# Nanobody mutations against a Pseudovibrio nucleotidyltransferase family protein

A phenylalanine projects from a helix of the target, a nucleotidyltransferase family protein from Pseudovibrio, with glutamates on either side. The starting nanobody lies across this ring and reaches toward a neighboring helix and loop. All structures and binding effects described here are computed, not measured.

Target sequence: MKRATEEQLVEFLRELVVANPVLTELLATAERLELPDAWIVSGAIYQNVWNALLGYPQGYGIKDYDLIYFDGSDLSWEAEDAVIRRVEAATQAMNIPVEVRNQARVHLWFPERFGTCYPRLSSATQSLEFYASKTHAVAVARTPETGQIKVHAPFGLRAVFEMELVPNYRIDNKATHLEKSARLKRLWPPVKIVDW

Starting nanobody: QWQLVESGGGLVQAGGSLRLSCTASGFTVSKTILGWYRQTAGNEREWVAFILRNYITIYADSVKGRFTISRDNAKNTVYLQMNSLKPEDTAVYYCAALKLRTGRYSWGQGTPVTVSS

Here is the predicted structure of the unmutated complex.
Amino acid sequence: MKRATEEQLVEFLRELVVANPVLTELLATAERLELPDAWIVSGAIYQNVWNALLGYPQGYGIKDYDLIYFDGSDLSWEAEDAVIRRVEAATQAMNIPVEVRNQARVHLWFPERFGTCYPRLSSATQSLEFYASKTHAVAVARTPETGQIKVHAPFGLRAVFEMELVPNYRIDNKATHLEKSARLKRLWPPVKIVDW
Amino acid sequence: QWQLVESGGGLVQAGGSLRLSCTASGFTVSKTILGWYRQTAGNEREWVAFILRNYITIYADSVKGRFTISRDNAKNTVYLQMNSLKPEDTAVYYCAALKLRTGRYSWGQGTPVTVSS
């Protein structure tokens, strides 16, 4: 018996996204609002996989829906805030907290908030390379013409499907990794924490 | 309306084989994602294998190379062939189907499997 290939894991993830009405509605909303290079990322994606693997209800334990986009035409805080407000208005009926960030401007505020530099990005999904956990670095989007779910996972999906929390050693993130891992372990007990 | 009925469990010696069946009514197995799960006493239910609409199969690491999931569309049935069984495979085995667009699972009642050493 062969292990599932990365392509097979991608296909499984696509099917899980299609089966999730919250994720499909949020993707449709990002398309209607014409957000450039928009993706749902991180917790809402890999936790949806974990819920399926454990047979938990969809939405179990998922507190935040992270929507990223990339718009280099106006890097002002005001332009991002306007997008945040448009998404909040469009998702009001869904009764979920949606967090929205323009990945084109992260380098402008990241140093003041976290004390280290952050590279100027060229796409929304490039940001995933800098996530504190390799396991968290997963993104989905919908192709408008075909309706096909696009998947981007720079570190692959293996750790997600094996329920392993793997730190991104590229970044000094030990305290964050330990703290987030404890919460995730409590909510999804079979999760295996890889030490920093 | 969706019903799943598991069968084929029982007592088997280590190294032996069993074939579990999951017959669906109220829906077509080829148009859903179906999976097998198992649960031991005092533990969380764990995933065993999935079969996707496009025939892709995915297995948990603990059963890779020993278990095979398959589907017979004519009988509207999904199977789990379990070979080289170990005492650690002792569990109640459940079939489940994911209802697309609603995000809800339909569960069978379970079939117990005991592997003696």
């Amino acid at each position: 018996m062969k292990r599932a290939t990365e392509e097979q894991l991608v296909e499984f993830l696509r099917e899980l996204v299609v089966a999730n009405p919250v994720l499909t509605e949020l993707l449709a909303t990002a398309e209607r609002l014409e957000l450039p290079d928009a993706w749902i990322v991180s917790g809402a994606i890999y936790q949806n996989v974990w819920n399926a693997l454990l047979g938990y209800p969809q939405g179990y334990g998922i507190k935040d829906y992270d929507l990223i986009y990339f718009d280099g035409s106006d890097l002002s805080w005001e332009a991002e805030d306007a997008v945040i407000r448009r998404v909040e208005a469009a998702t009001q009926a869904m009764n979920i907290p949606v967090e929205v960030r323009n990945q084109a401007r992260v380098h402008l505020w990241f140093p003041e908030r976290f004390g280290t530099c952050y590279p100027r990005l060229s796409s929304a999904t490039q940001s995933l390379e800098f996530y504190a956990s390799k396991t968290h670095a997963v993104a989905v989007a919908r192709t408008p013409e075909t309706g096909q779910i696009k998947v981007h996972a720079p570190f692959g999906l293996r750790a997600v499907f094996e329920m392993e929390l793997v730190p991104n050693y590229r970044i000094d993130n030990k305290a964050t990794h330990l703290e987030k891992s404890a919460r995730l372990k409590r909510l999804w007990p079979p999760v295996k924490i890889v030490d920093w | 309306q969706w019903q799943l009925v598991e069968s084929g469990g029982g007592l088997v010696q280590a190294g032996g084989s069993l074939r579990l069946s999951c017959t669906a009514s109220g829906f077509t197995v080829s148009k859903t994602i179906l999976g097998w799960y198992r649960q031991t006493a005092g533990n969380e239910r764990e995933w065993v294998a999935f079969i996707l609409r496009n025939y892709i199969t995915i297995y948990a690491d603990s059963v890779k190379g020993r278990f095979t999931i398959s589907r017979d569309n004519a009988k509207n049935t999904v199977y789990l062939q379990m070979n080289s069984l170990k005492p650690e495979d002792t569990a109640v085995y459940y079939c489940a189907a994911l209802k697309l667009r609603t995000g809800r699972y339909s569960w069978g009642q379970g079939t117990p499997v005991t592997v003696s050493s």

Numbering is sequential along each chain and follows no antibody scheme. All mutations are in the binder, and each mutant is built on and compared with the incumbent, the best design so far.

## L52Y/Y59F

In CDR2, L52 rests against the target's phenylalanine, F12, and the adjacent E11, while binder Y59 has no consistent partner. Predicted annotation for L52Y/Y59F: strongly affinity-reducing. The mutant cannot be placed reliably on the target, so its contacts are unknown. Tyrosine may be too bulky beside F12, although neither mutation is tested alone.

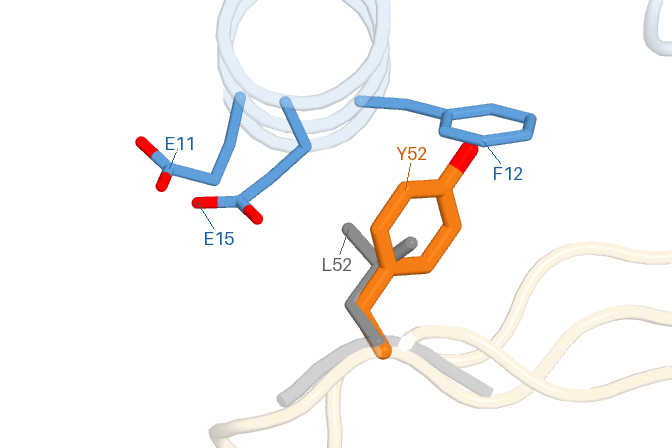
L52Y is overlaid on the earlier pose beside target E11, F12 and E15, with the old side chain gray, the new one orange and target residues blue. Here and below, any dashes link polar atoms that lie close in one sampled model; only those that persist from model to model count as bonds in the text.

## R101Y

R101 in CDR3 only grazes target A19 and P21. In the R101Y variant, predicted recognition of the target is far better, and it becomes the incumbent. Y101 lies against target V18, and their backbones form a hydrogen bond, while the backbone bond between binder W47 and target L53 is lost. This nonpolar patch plausibly suits an uncharged residue better than arginine.

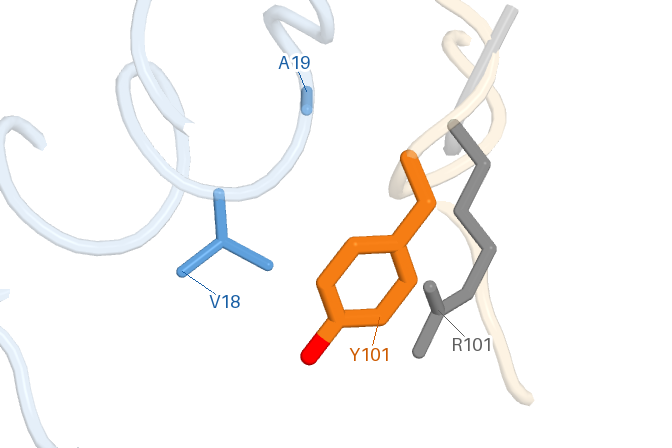
R101Y is shown with target V18 and A19.

## L52T/G103E

L52 now contacts target E11, F12 and E15, and G103 in CDR3 shares a backbone hydrogen bond with target A19. The L52T/G103E form is predicted to grip the target less tightly. T52 keeps F12 and E15 but loses E11. The backbone of E103 bonds to target Q58 instead, and Y101 leaves target V18. Replacing a flexible glycine may redirect CDR3, though threonine could share the cost.

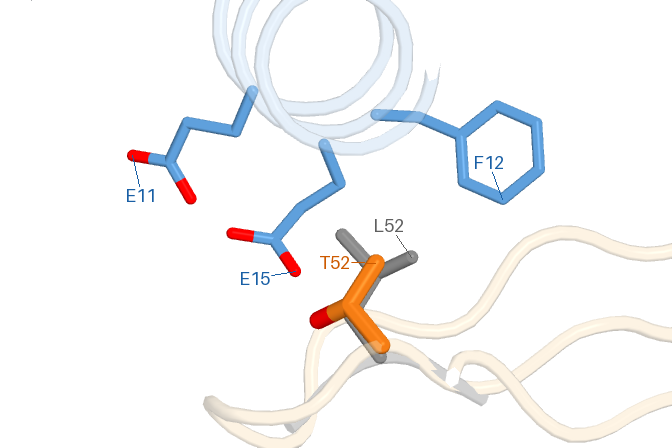
L52T is shown with target E11, F12 and E15.

## L52S/N54S/K99D

L52 covers target E11, F12 and E15, its CDR2 neighbor N54 skims E11, and K99 in CDR3 hardly reaches target A19. Consider L52S/N54S/K99D, which tends to worsen predicted binding. S52 retains F12, and S54 hydrogen-bonds to E15. Binder R53 trades its E15 salt bridge for a backbone hydrogen bond, while binder E44 and Y101 lose their bonds to target Y56 and V18, respectively. These losses may outweigh the gains around the serines.

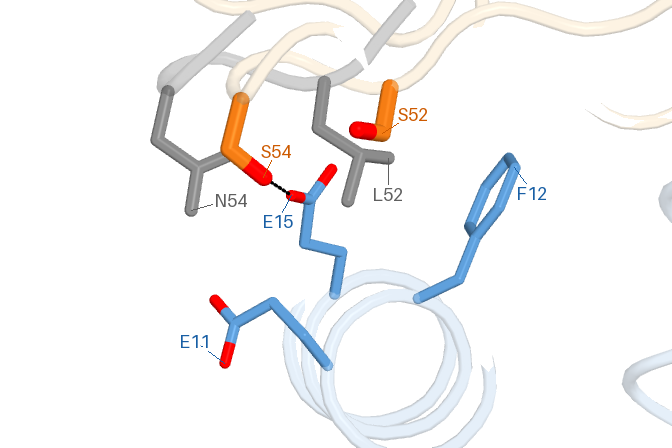
L52S and N54S are shown with target E11, F12 and E15.

## K99D

Here K99, with its faint contact to target A19, changes alone. Owing to K99D, the modelled complex weakens greatly. D99 is just as peripheral, but Y101 loses both its packing and its backbone bond with target V18. The charge reversal probably acts indirectly, through the shape of this version of CDR3.

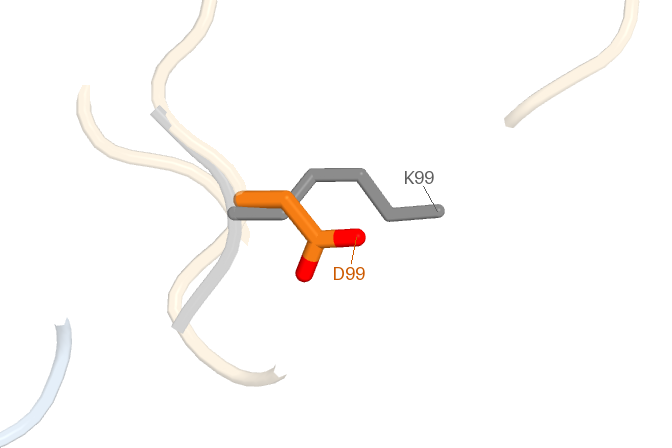
K99D is shown with no target residue near enough to draw.

## T102S

T102 in CDR3 brushes target A19 and P21. Predicted annotation for T102S: roughly affinity-neutral, so the incumbent stays. Serine makes the same light contacts and keeps the hydroxyl, suggesting that threonine's methyl group contributes little.

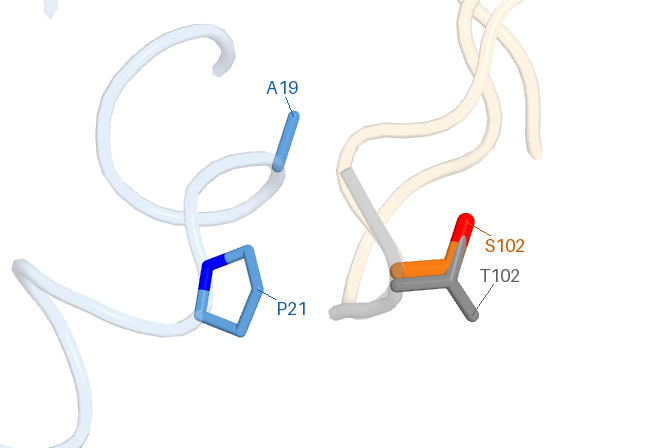
T102S is shown with target A19 and P21.

## Y101F

Y101 meets target V18 through packing and a backbone hydrogen bond. In the Y101F variant, computed recognition is poorer. F101 still leans on V18, but the bond is gone. The deleted hydroxyl takes no part in that bond, so its influence is presumably indirect, perhaps through the position of the loop.

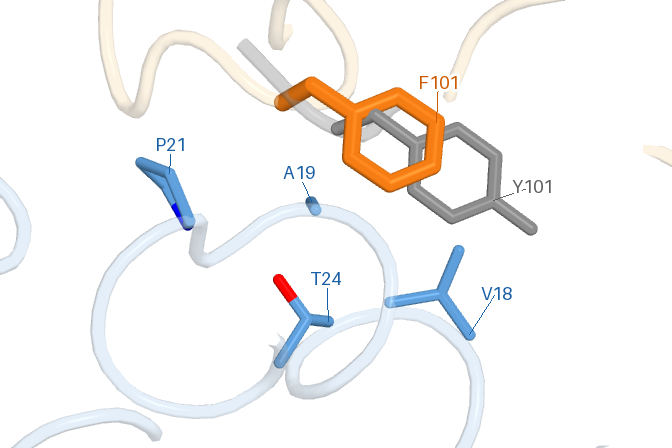
Y101F is shown with target V18, A19, P21 and T24.

## L52G/T102S/Y105F

L52 sits against target E11, F12 and E15. In CDR3, T102 skims target A19 and P21, and Y105 skims target N51, A52 and Y56. The L52G/T102S/Y105F form is expected to hold the target less tightly.

G52 keeps only faint contact with F12 and E15, S102 behaves like threonine, and F105 settles on A52. Binder I33 gains packing with F12, and N54 bonds to E11. Removing the side chain at 52 is a plausible cause, but it is not isolated.

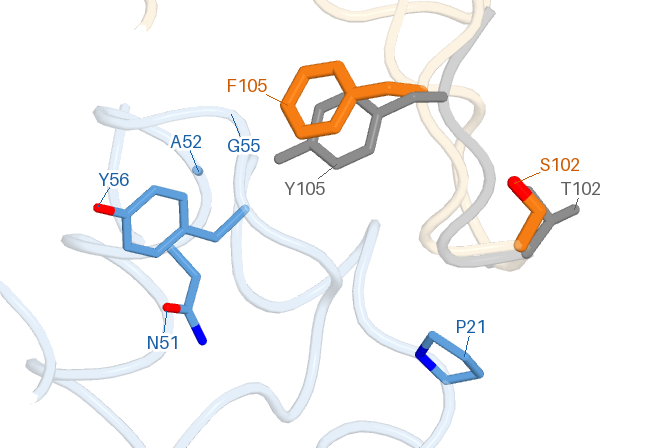
Y105F and T102S are shown with target P21, N51, A52, G55 and Y56.

## L52S/N54S/Y105R

L52 contacts target E11, F12 and E15, whereas N54 only grazes E11, and Y105 sits loosely by target N51, A52 and Y56. Consider L52S/N54S/Y105R, which tends to improve predicted binding and joins R101Y in the incumbent.

Both serines hydrogen-bond to target E15, S54 also through its backbone, and S52 keeps F12. R105 lies along target A52 and G55 and bonds to the A52 backbone. Binder I33 gains F12, and framework Y37 packs against target L53 and bonds to its backbone. Small hydroxyl donors suit a carboxylate, and arginine can reach exposed carbonyls at a helix end. Either may contribute, since neither is tested alone.

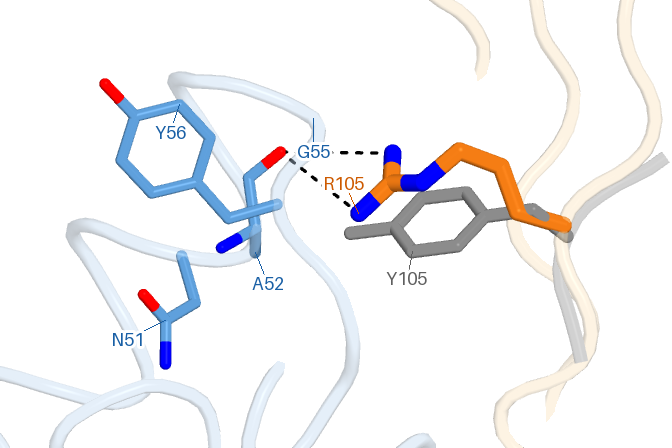
Y105R is shown with target N51, A52, G55 and Y56.

## L98I/L100R

In CDR3, L98 rests on target A19, and L100 on target V18 and A19. With L98I/L100R, the computed complex weakens. I98 scarcely reaches A19, and R100 keeps only V18. Y101 loses its backbone bond to V18, and binder W47 and F50 part from target M163 and A52, respectively. Poorer cover over A19 may shift the binder, through either mutation.

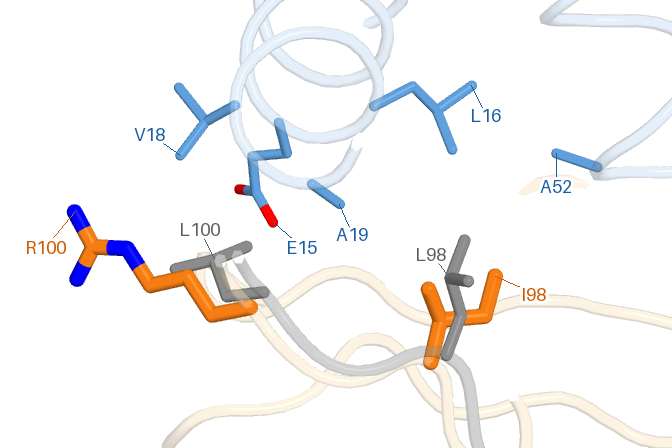
L100R and L98I are shown with target E15, L16, V18, A19 and A52.

## L98Y

L98, which lies against target A19, now changes alone. Predicted annotation for L98Y: strongly affinity-reducing. Y98 leaves A19 and merely brushes target A52, while target V18 loses its packing with L100 and its backbone bond with Y101. The larger ring probably fits poorly in leucine's space and displaces the loop.

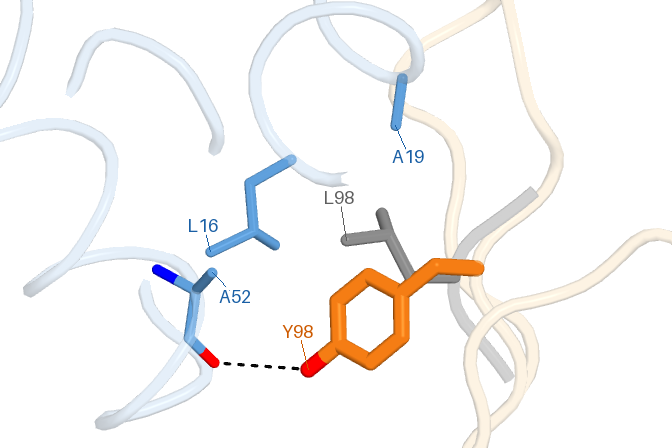
L98Y is shown with target L16, A19 and A52.

## L100M/T102I

L100 covers target V18 and A19, while T102 lightly touches target A19, P21 and Q58. In the L100M/T102I variant, predicted recognition is far poorer. M100 finds no lasting contact, and I102 presses against Q58. Binder W47, F50 and L98 lose their packing with target M163, A52 and A19, respectively. The spread of these losses suggests that the binder sits differently, though the mutations cannot be separated.

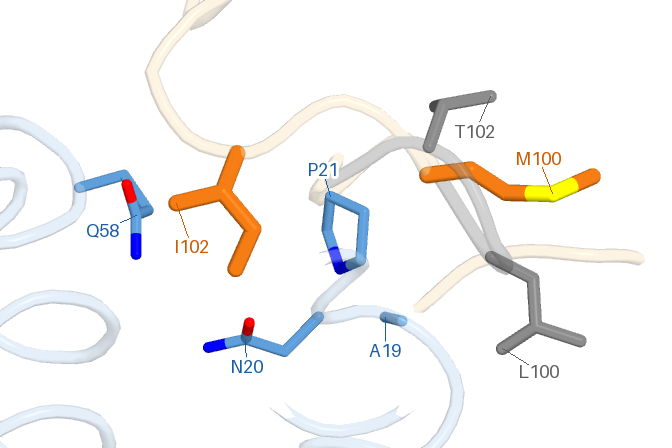
T102I and L100M are shown with target A19, N20, P21 and Q58, with the old binder overlaid on the new pose.

## T102A

T102 has only glancing contacts with target A19, P21 and Q58. The T102A form is predicted to grip less tightly. A102 brushes Q58 alone, and binder W47, F50 and L98 lose the same packing as in the previous mutant, although Y37 gains a bond to the target G55 backbone. Since serine is tolerated on an earlier incumbent, a hydroxyl here may help organize CDR3.

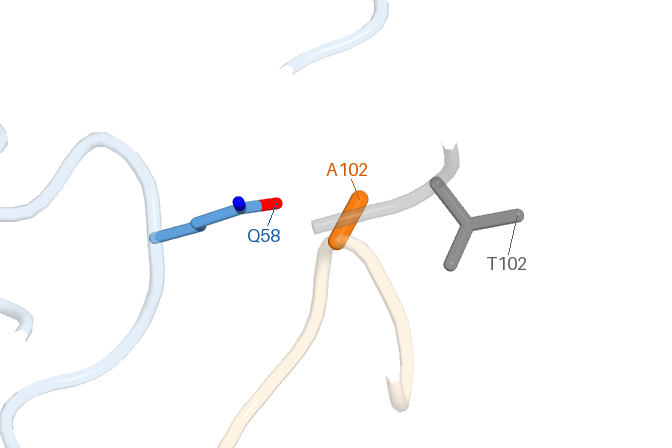
T102A is shown with target Q58, with the old binder overlaid on the new pose.

## Y101G

Y101 packs against target V18 and pairs with its backbone. Consider Y101G, which tends to leave predicted binding about the same, so tyrosine stays. G101 gives up the packing but keeps the hydrogen bond. Together with Y101F, this suggests that backbone placement matters more than the ring in these designs, and that R101Y may help partly by removing arginine.

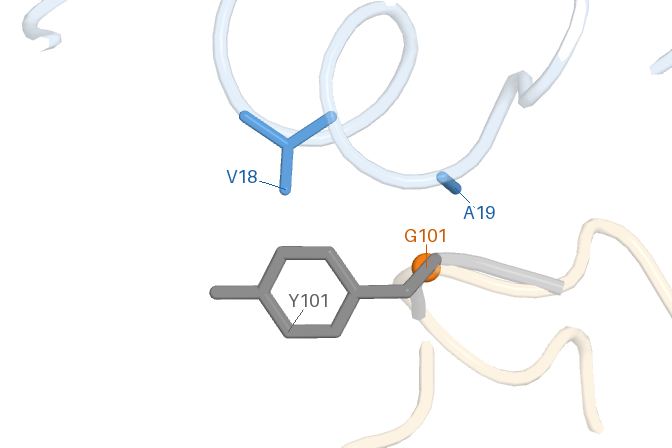
Y101G is shown with target V18 and A19.

## K99D/L100R

K99 hardly reaches target A19, and L100 rests on target V18 and A19. Owing to K99D/L100R, the modelled complex strengthens, and this mutant becomes the incumbent.

D99 stays peripheral, while R100 forms a backbone-to-backbone hydrogen bond with A19. Y101 loses its bond to V18, and binder I33 and L98 lose packing with target L16 and A19, respectively. These contacts do not readily explain the gain. Both mutations appear earlier in poorer mutants, so context evidently matters. The adjacent opposite charges might stabilize another loop shape.

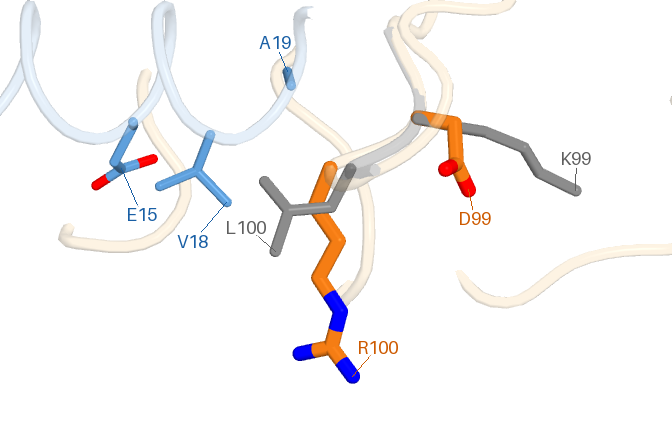
L100R and K99D are shown with target E15, V18 and A19.

## R105L

R105 now bonds to the backbones of target N51 and A52 and lies along A52 and G55. Predicted annotation for R105L: strongly affinity-reducing. Leucine keeps only G55. Binder R100 and G103 lose their backbone bonds to target A19, and Y101 leaves target V18. A restored salt bridge from binder R53 to target E15 does not compensate. Arginine's hydrogen bonds at the helix end, which leucine's side chain cannot make, probably anchor CDR3.

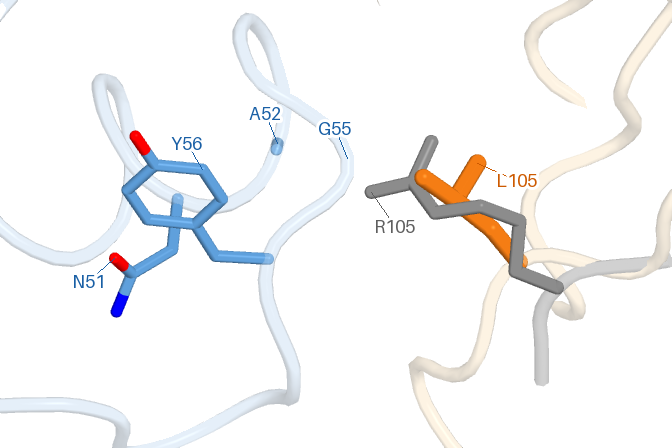
R105L is shown with target N51, A52, G55 and Y56.

## R53K

R53 in CDR2 bonds to target E15 through its own backbone. In the R53K variant, computed recognition is poorer. K53 keeps that bond and adds packing with E15, but the distant binder R105 loses its bond to target N51. The local contacts do not explain the decline, which may reflect a small shift in pose.

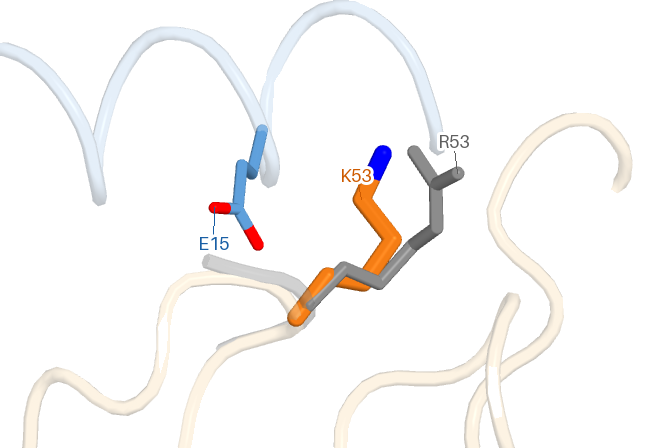
R53K is shown with target E15.

## Y59L/Y101W

Y59 in CDR2 now rests on target M1, and Y101 on target V18. The Y59L/Y101W form is predicted to grip about as tightly, and the incumbent stays. W101 keeps V18, while L59 has no regular partner. Binder I58 and R105 lose packing with target L53 and A52, respectively. Both mutated positions seem tolerant, though opposing effects could cancel.

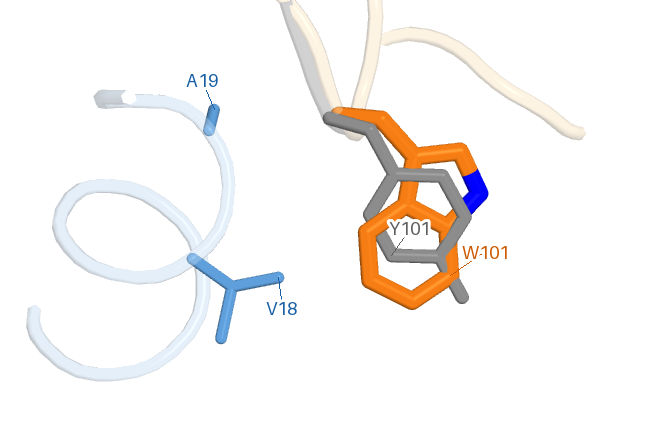
Y101W is shown with target V18 and A19.

## L52S/N54S/K99D/L100R/R101Y/Y105R

The best design overall combines R101Y, L52S/N54S/Y105R and K99D/L100R. It is predicted to bind far better than the starting nanobody, and its interface is modelled with confidence.

Final sequence: QWQLVESGGGLVQAGGSLRLSCTASGFTVSKTILGWYRQTAGNEREWVAFISRSYITIYADSVKGRFTISRDNAKNTVYLQMNSLKPEDTAVYYCAALDRYTGRRSWGQGTPVTVSS

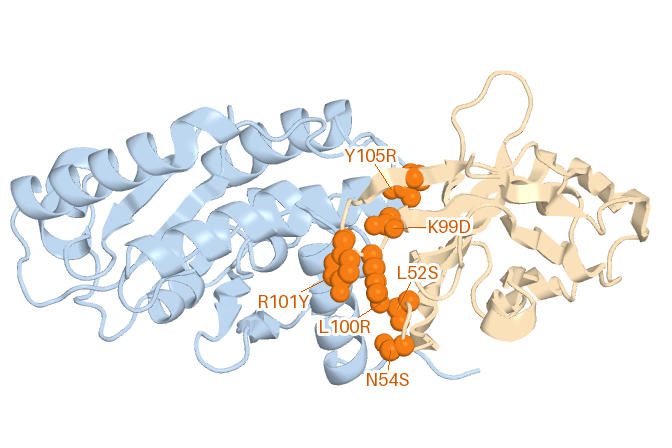
The final complex shows the target in pale blue and the binder in pale orange, with mutated side chains as orange spheres.

## What this target wants from a binder

The predictions favor a hydrophobic surround for target F12, supplied by binder I33, F50, I56 and I58, with framework Y37 and W47 covering target L53 and L54. Binder D61 and K64 add salt bridges to target K192 and E162, respectively. None of these binder positions is mutated, so their roles are inferred from contacts alone.

Around that core, the favored designs offer small hydrogen-bond donors at 52 and 54 for target E15, and arginine over lysine at 53. Arginine at 105, bonding to the backbones of target N51 and A52, is strongly preferred to leucine. CDR3 does best with its backbone paired to target V18 or A19, with glycine at 103 and a small hydroxyl side chain at 102. Position 101 accepts very different sizes, although tyrosine outperforms arginine and phenylalanine.

The predictions argue against tyrosine at 98, alanine at 102 and, less certainly, a bulky ring at 52. Aspartate at 99 is favored only together with R100 on the design carrying S52, S54 and R105, so those residues are best kept as a set.